A phenylalanine in a loop of the UPF0102 protein DCW86_00320, from Actinomycetota, offers an aromatic ring to a 77-residue minibinder, whose first two helices also meet the target's C-terminal strand.

Target sequence: MSLGDSGEGLACSHLRKKGYRIIDRNYRCRLGEIDIIARKGDTLVFCEVKTRLNKEFGEPFEAVTLGKQNRLRRLAQSYLVSHSNDASNLRFDVLSILLADGKPKILHIENAF

Starting binder: SRDDRFERRFNDAHRIGKSLVYAPKVSPELRREFRAAQSRATDLYLTAETDGEYRALRAILRKFKSLAYQVAEAAAQ

Co-folded model of the target and the binder:
């Protein structure tokens, strides 16, 4: 089990606890990939998961680049059409996760871009 | 909970500033300060354990909020 798999599982649990329904995971297409696609009410939420192992070794916060933001927006529109999803709104979130000492911490950044 | 309140404070400041930080009237220095505060707040939120670290988290969240409003003010000019 990779670090990414552990963090993604925690992200899904966090989202479910917050009332989101998980629609898809590790979605890939020509336009790119996204870790989690979830829905809450009329909003379809595209989530990136960023995971690190401990507080001493971590990356500074890094915003999603403008280029990647634009690719993810195109991916989201394509997803709606291809999957006949009737959501009224799209949202892009980031879940930053620290996996340390069996006590994970999650910062859920809504509307990250 | 305390974590929920910190997360909400982070997201409120983030939402105010993130769409406006690249506006032409926002100086490169203000942009850098906003992003630096965002980065520090993220790190402290994830790693804080001691009372001193939580005090630092509260301080950086106040600074992040202040910078978000400065970004919004500059962007509106």
């Amino acid at each position: 089990m990779s670090l990414g798999d552990s963090g993604e599982g925690l992200a899904c649990s966090h989202l479910r606890k917050k009332g989101y329904r998980i629609i898809d995971r590790n979605y890939r297409c020509r336009l790119g990939e996204i870790d989690i696609i979830a829905r809450k009410g009329d909003t379809l939420v595209f989530c990136e998961v960023k995971t690190r192992l401990n507080k001493e070794f971590g990356e500074p916060f890094e915003a999603v680049t403008l280029g990647k933001q634009n690719r993810l927006r195109r991916l989201a529109q394509s997803y709606l059409v291809s999957h006949s999803n009737d959501a009224s709104n799209l949202r892009f979130d980031v879940l930053s996760i620290l996996l340390a000492d069996g006590k994970p911490k999650i910062l859920h950044i809504e509307n990250a871009f | 909970s305390r974590d929920d309140r910190f997360e909400r404070r982070f997201n409120d400041a983030h939402r105010i500033g993130k769409s406006l930080v690249y506006a032409p009237k926002v100086s490169p220095e203000l942009r850098r300060e906003f992003r630096a505060a965002q980065s520090r707040a993220t790190d402290l939120y994830l790693t804080a354990e001691t009372d001193g670290e939580y005090r630092a988290l509260r301080a950086i969240l106040r600074k992040f909020k202040s910078l978000a409003y400065q970004v919004a003010e500059a962007a509106a000019q």

That ring is target F61, and the strand includes K105 to I109. Every structure here, like every gain, loss or lack of change, is computed rather than measured. Each variant carries swaps in the binder and is compared with the reference, the best design so far.

## Variant 1: L46->P

With L46->P, predicted binding is far weaker. The leucine, in helix 2, nestles among target S96, L98, K105 and I106, whereas proline reaches only L98. It probably underfills the patch and may distort the helix.

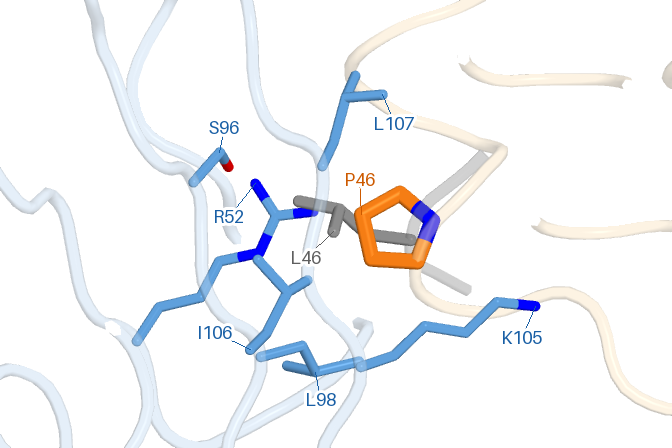
L46->P, with the old side chain gray, the new one orange, and target residues including S96, L98, K105 and I106 blue. Only one of the repeated predictions is pictured each time, with dashes for its possible hydrogen bonds; the text follows the consensus of the predictions, so the two can differ.

## Variant 2: R35->L

R35->L leaves predicted binding essentially unchanged. Neither side chain engages the target steadily from this spot on helix 2, so the charge seems dispensable. The starting design remains the reference.

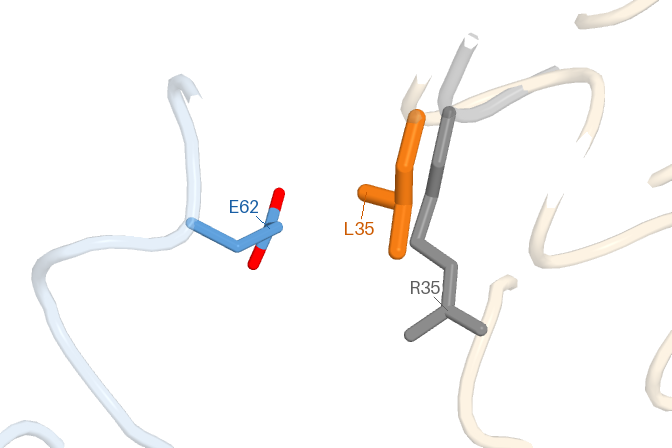
R35->L, shown with target E62.

## Variant 3: L46->V

L46->V is predicted to diminish binding sharply. The model cannot place this binder reliably, leaving no new contacts to read. Valine is hydrophobic but shorter and less suited to a helix, so leucine's reach toward target S96 and L98 may matter.

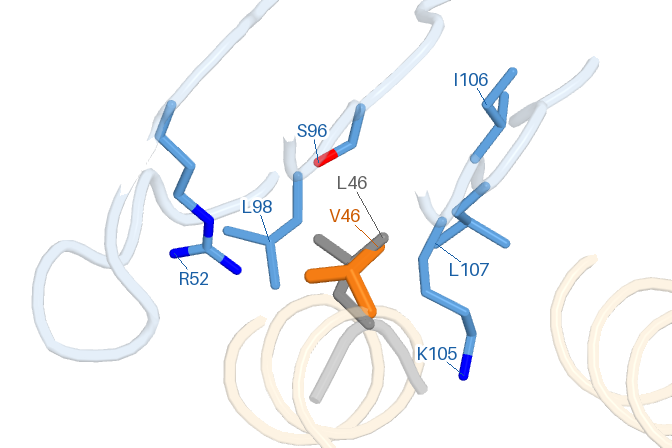
L46->V beside target S96, L98, K105 and I106.

## Variant 4: Y54->F

The predicted effect of Y54->F is neutral, and the swap is not kept. From helix 3, tyrosine only grazes target K105 and phenylalanine makes no lasting contact, suggesting that the hydroxyl contributes little.

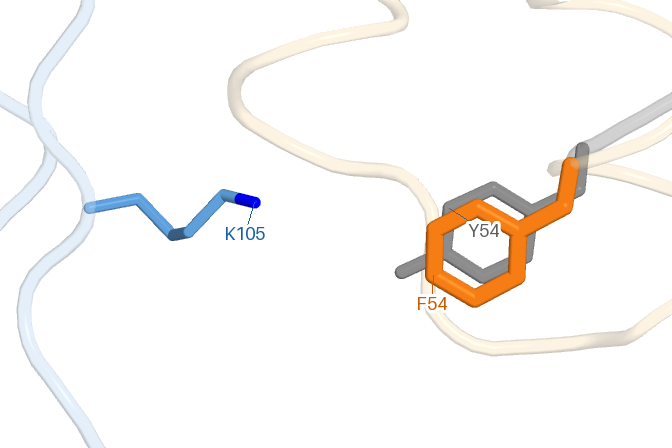
Y54->F, shown with target K105.

## Variant 5: F10->K

F10->K makes the design much less likely to bind, by the model. The original ring, on helix 1, rests against target L107 and I109; with lysine, no dependable arrangement emerges. Burying a charge against those hydrophobic side chains is presumably costly.

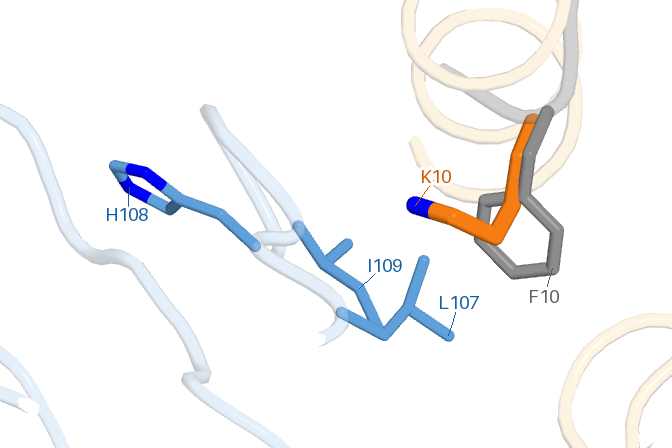
F10->K beside target L107, H108 and I109.

## Variant 6: L46->E

Predicted binding is greatly reduced by L46->E. Glutamate forms a salt bridge with target R52 and a hydrogen bond to S96, but gives up leucine's packing. These polar links apparently cannot replace a well-fitted hydrophobic side chain.

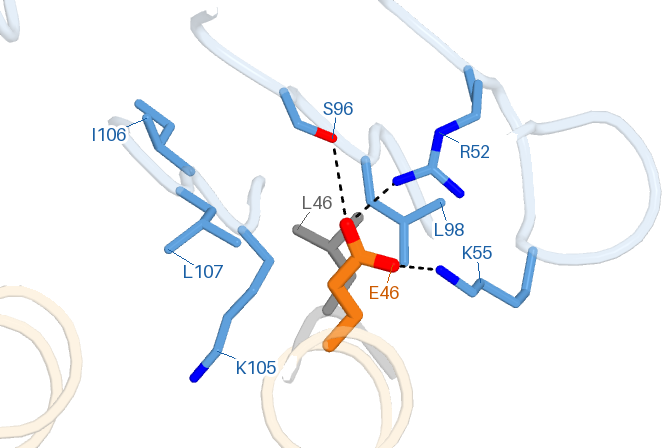
L46->E among target R52, S96, L98 and K105.

## Variant 7: H14->Q and R35->L

Together, H14->Q and R35->L improve predicted binding. On helix 1, glutamine preserves histidine's contact with target I109 and its hydrogen bonds to the N111 and A112 backbone, while losing the packing against A112. Binder L35 merely brushes target E62.

Because R35->L alone is neutral, glutamine is the likely contributor, although the contacts do not show why. Both swaps enter the new reference.

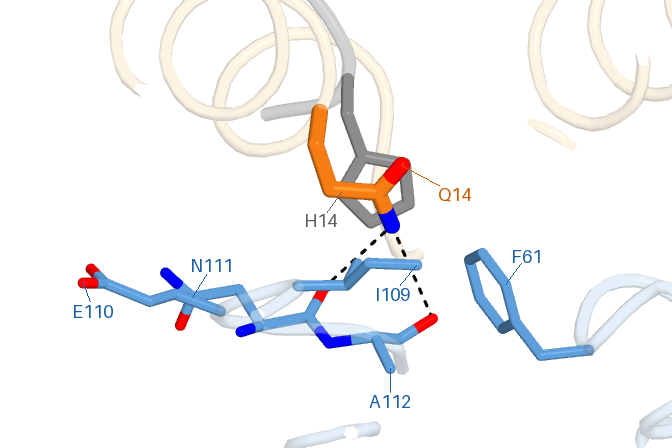
H14->Q beside target I109, N111 and A112.

## Variant 8: Q38->F

Q38->F makes no appreciable difference to predicted binding and is set aside. The ring, on helix 2, still meets target F61 and also reaches I109. However, binder Q14 loses I109 and binder F10 loses L107, so packing may simply be redistributed.

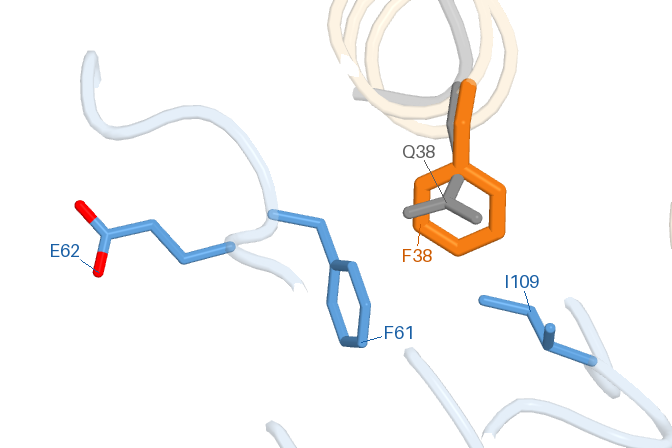
Q38->F with target F61, E62 and I109.

## Variant 9: D3->S

Predicted binding holds steady with D3->S. Serine removes a salt bridge from the start of helix 1 to target K105, a pairing that appears expendable, perhaps because water competes for both charges. The reference retains D3.

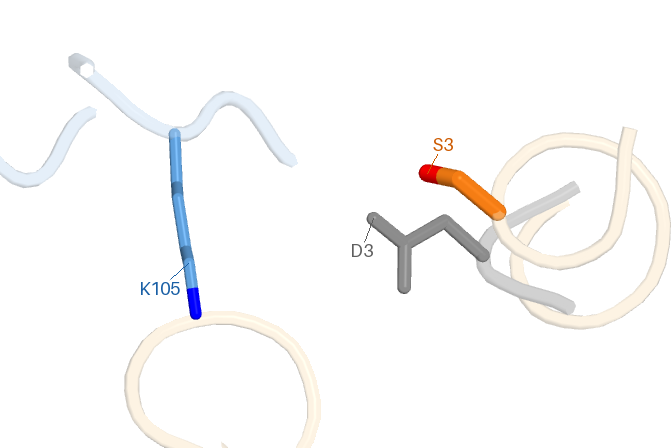
D3->S, shown with target K105.

## Variant 10: Y45->M

After Y45->M, the design is about as likely to bind, by the model. Methionine, on helix 2, still lies against target L107, and its backbone still hydrogen-bonds to target K105. Neither role seems to require a ring, though tyrosine stays in the reference.

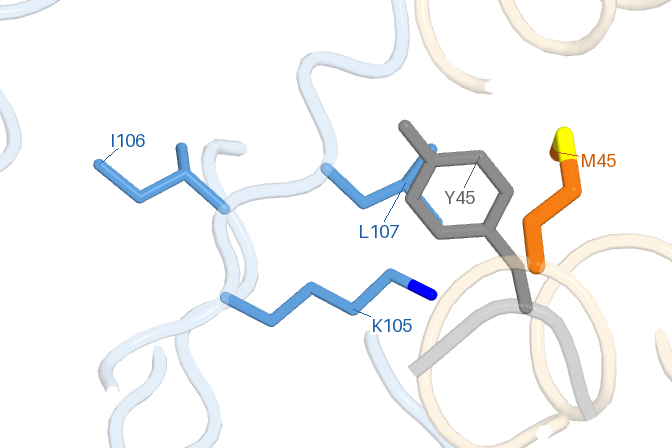
Y45->M beside target K105, I106 and L107.

## Variant 11: F10->W

F10->W has a strongly negative predicted effect. Tryptophan still contacts target L107 and I109, but binder E7 loses its salt bridge to target K18, and binder N11 and Q14 lose packing. The larger ring plausibly nudges helix 1 out of position.

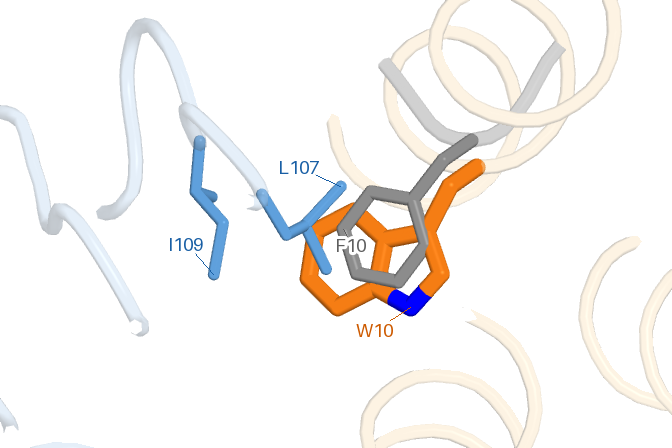
F10->W against target L107 and I109.

## Variant 12: N11->H and S39->K

Combining N11->H with S39->K gives much weaker predicted binding. On helix 1, asparagine hydrogen-bonds to the backbone of target H108 and E110; histidine keeps only the H108 link. Binder E7 and Q14 also lose bonds to the target backbone.

On helix 2, lysine replaces serine's hydrogen bond to target E62 with a salt bridge and leans on P60 and F61. Disrupted bonding along helix 1 could explain the result, but neither swap is tested alone.

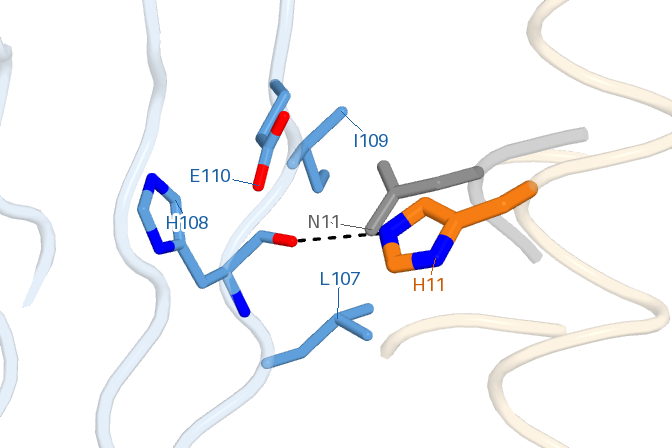
N11->H alongside target H108, I109 and E110.

## Variant 13: F6->L

F6->L is predicted to boost binding and is carried forward. Neither residue holds a steady target contact from this helix 1 position. Elsewhere, binder K18 gains a hydrogen bond to target N111, binder S39 bonds to the target F61 backbone, and binder L46 reaches target L107. The benefit looks indirect, perhaps because the smaller side chain lets the helices settle differently.

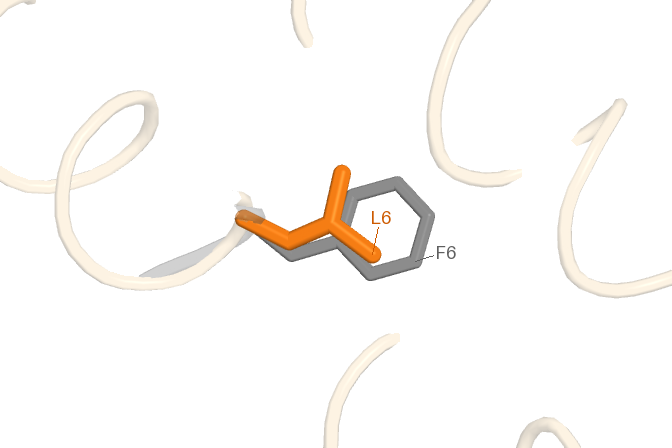
F6->L, with no target residue near enough to draw.

## Variant 14: E7->Q

E7->Q reduces predicted binding, so glutamate stays on helix 1. Glutamine maintains the contact with target L107 and the hydrogen bond to the H108 backbone, but cannot form the salt bridge with target K18. Since the shapes are similar, the missing charge is the likely cause.

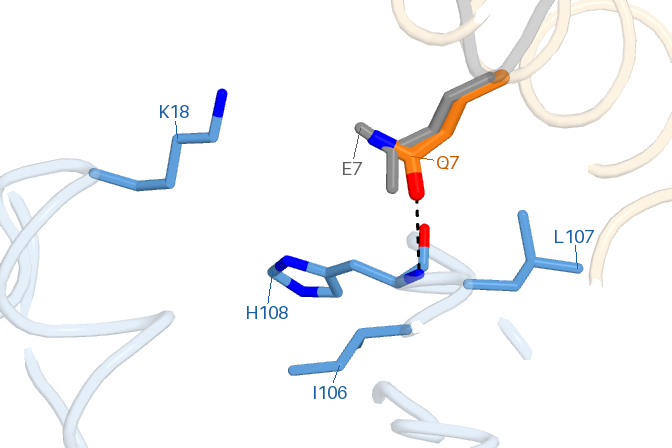
E7->Q with target K18, L107 and H108.

## Variant 15: K18->M

Predicted binding is stronger with the binder swap K18->M, which joins the reference. Lysine, on helix 1, touches and hydrogen-bonds to target N111; methionine instead settles against F113. A flexible nonpolar chain suits that aromatic ring, which may explain the gain. Meanwhile, binder D43 acquires a bond to the target backbone at F61, and binder Q14 loses its bond at A112.

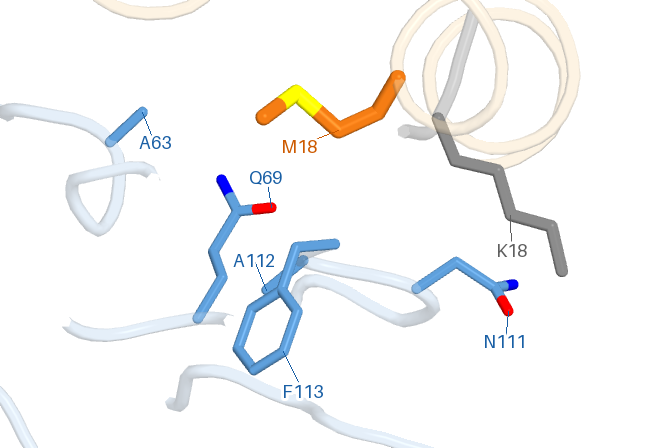
Binder K18->M near target N111, A112 and F113.

## Variant 16: D3->S and Q14->R

Pairing D3->S with Q14->R is predicted to diminish binding severely. Serine again drops the salt bridge to target K105. Arginine keeps glutamine's contacts and adds hydrogen bonds to the target backbone at E110 and A112, yet binder Y22 loses target L66 and binder D43 loses its F61 bond.

D3->S is neutral on an earlier reference, so suspicion falls on arginine, whose length or charge may shift the binder. Neither swap is kept.

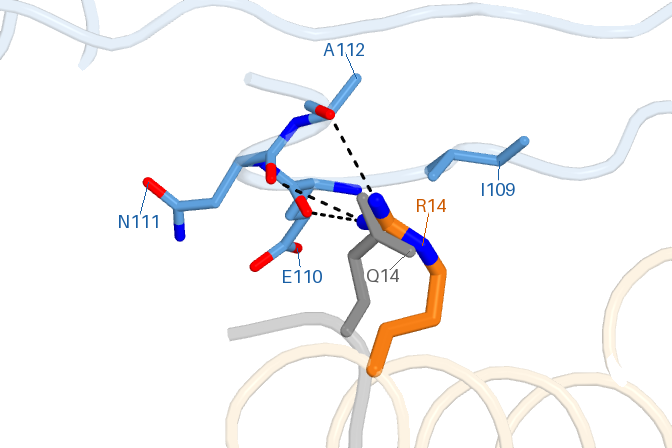
Q14->R beside target I109, E110, N111 and A112.

## The resulting design

Variant 15 is the best overall. It carries F6->L, H14->Q, K18->M and R35->L, and its predicted binding is far stronger than the starting design's, with a confidently modelled interface.

Final binder: SRDDRLERRFNDAQRIGMSLVYAPKVSPELRREFLAAQSRATDLYLTAETDGEYRALRAILRKFKSLAYQVAEAAAQ

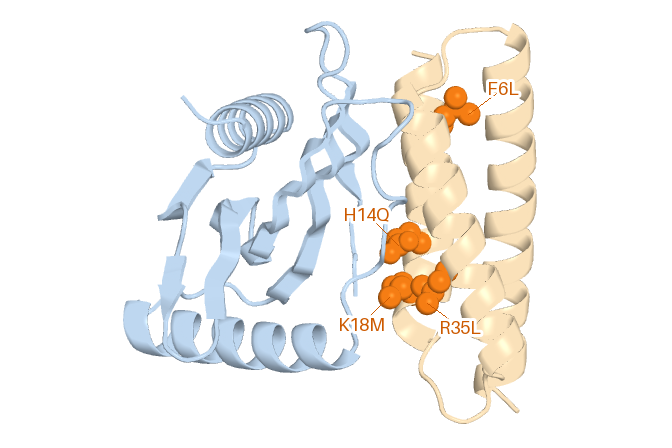
The final complex, with the target pale blue, the binder pale orange and side chains that differ from the start as orange spheres.

## What this target wants

The predictions favor closely fitted hydrophobic anchors: binder F10 against target L107 and I109, and binder L46 among target S96, L98, K105 and I106. Around them, they favor glutamate at binder position 7 for target K18, methionine at 18 for target F113, and leucine over phenylalanine at 6. Neutral amides at binder positions 11 and 14 appear to suit the target backbone, although that evidence comes from paired swaps. Binder Q38, S39, T42 and D43 surround target F61, and binder positions 3, 35, 38, 45 and 54 tolerate the single replacements tried.

The predictions disfavor lysine or a larger ring at position 10, proline, valine or glutamate at 46, and loss of the charge at 7. They also caution against adding polar contacts at the expense of the existing fit.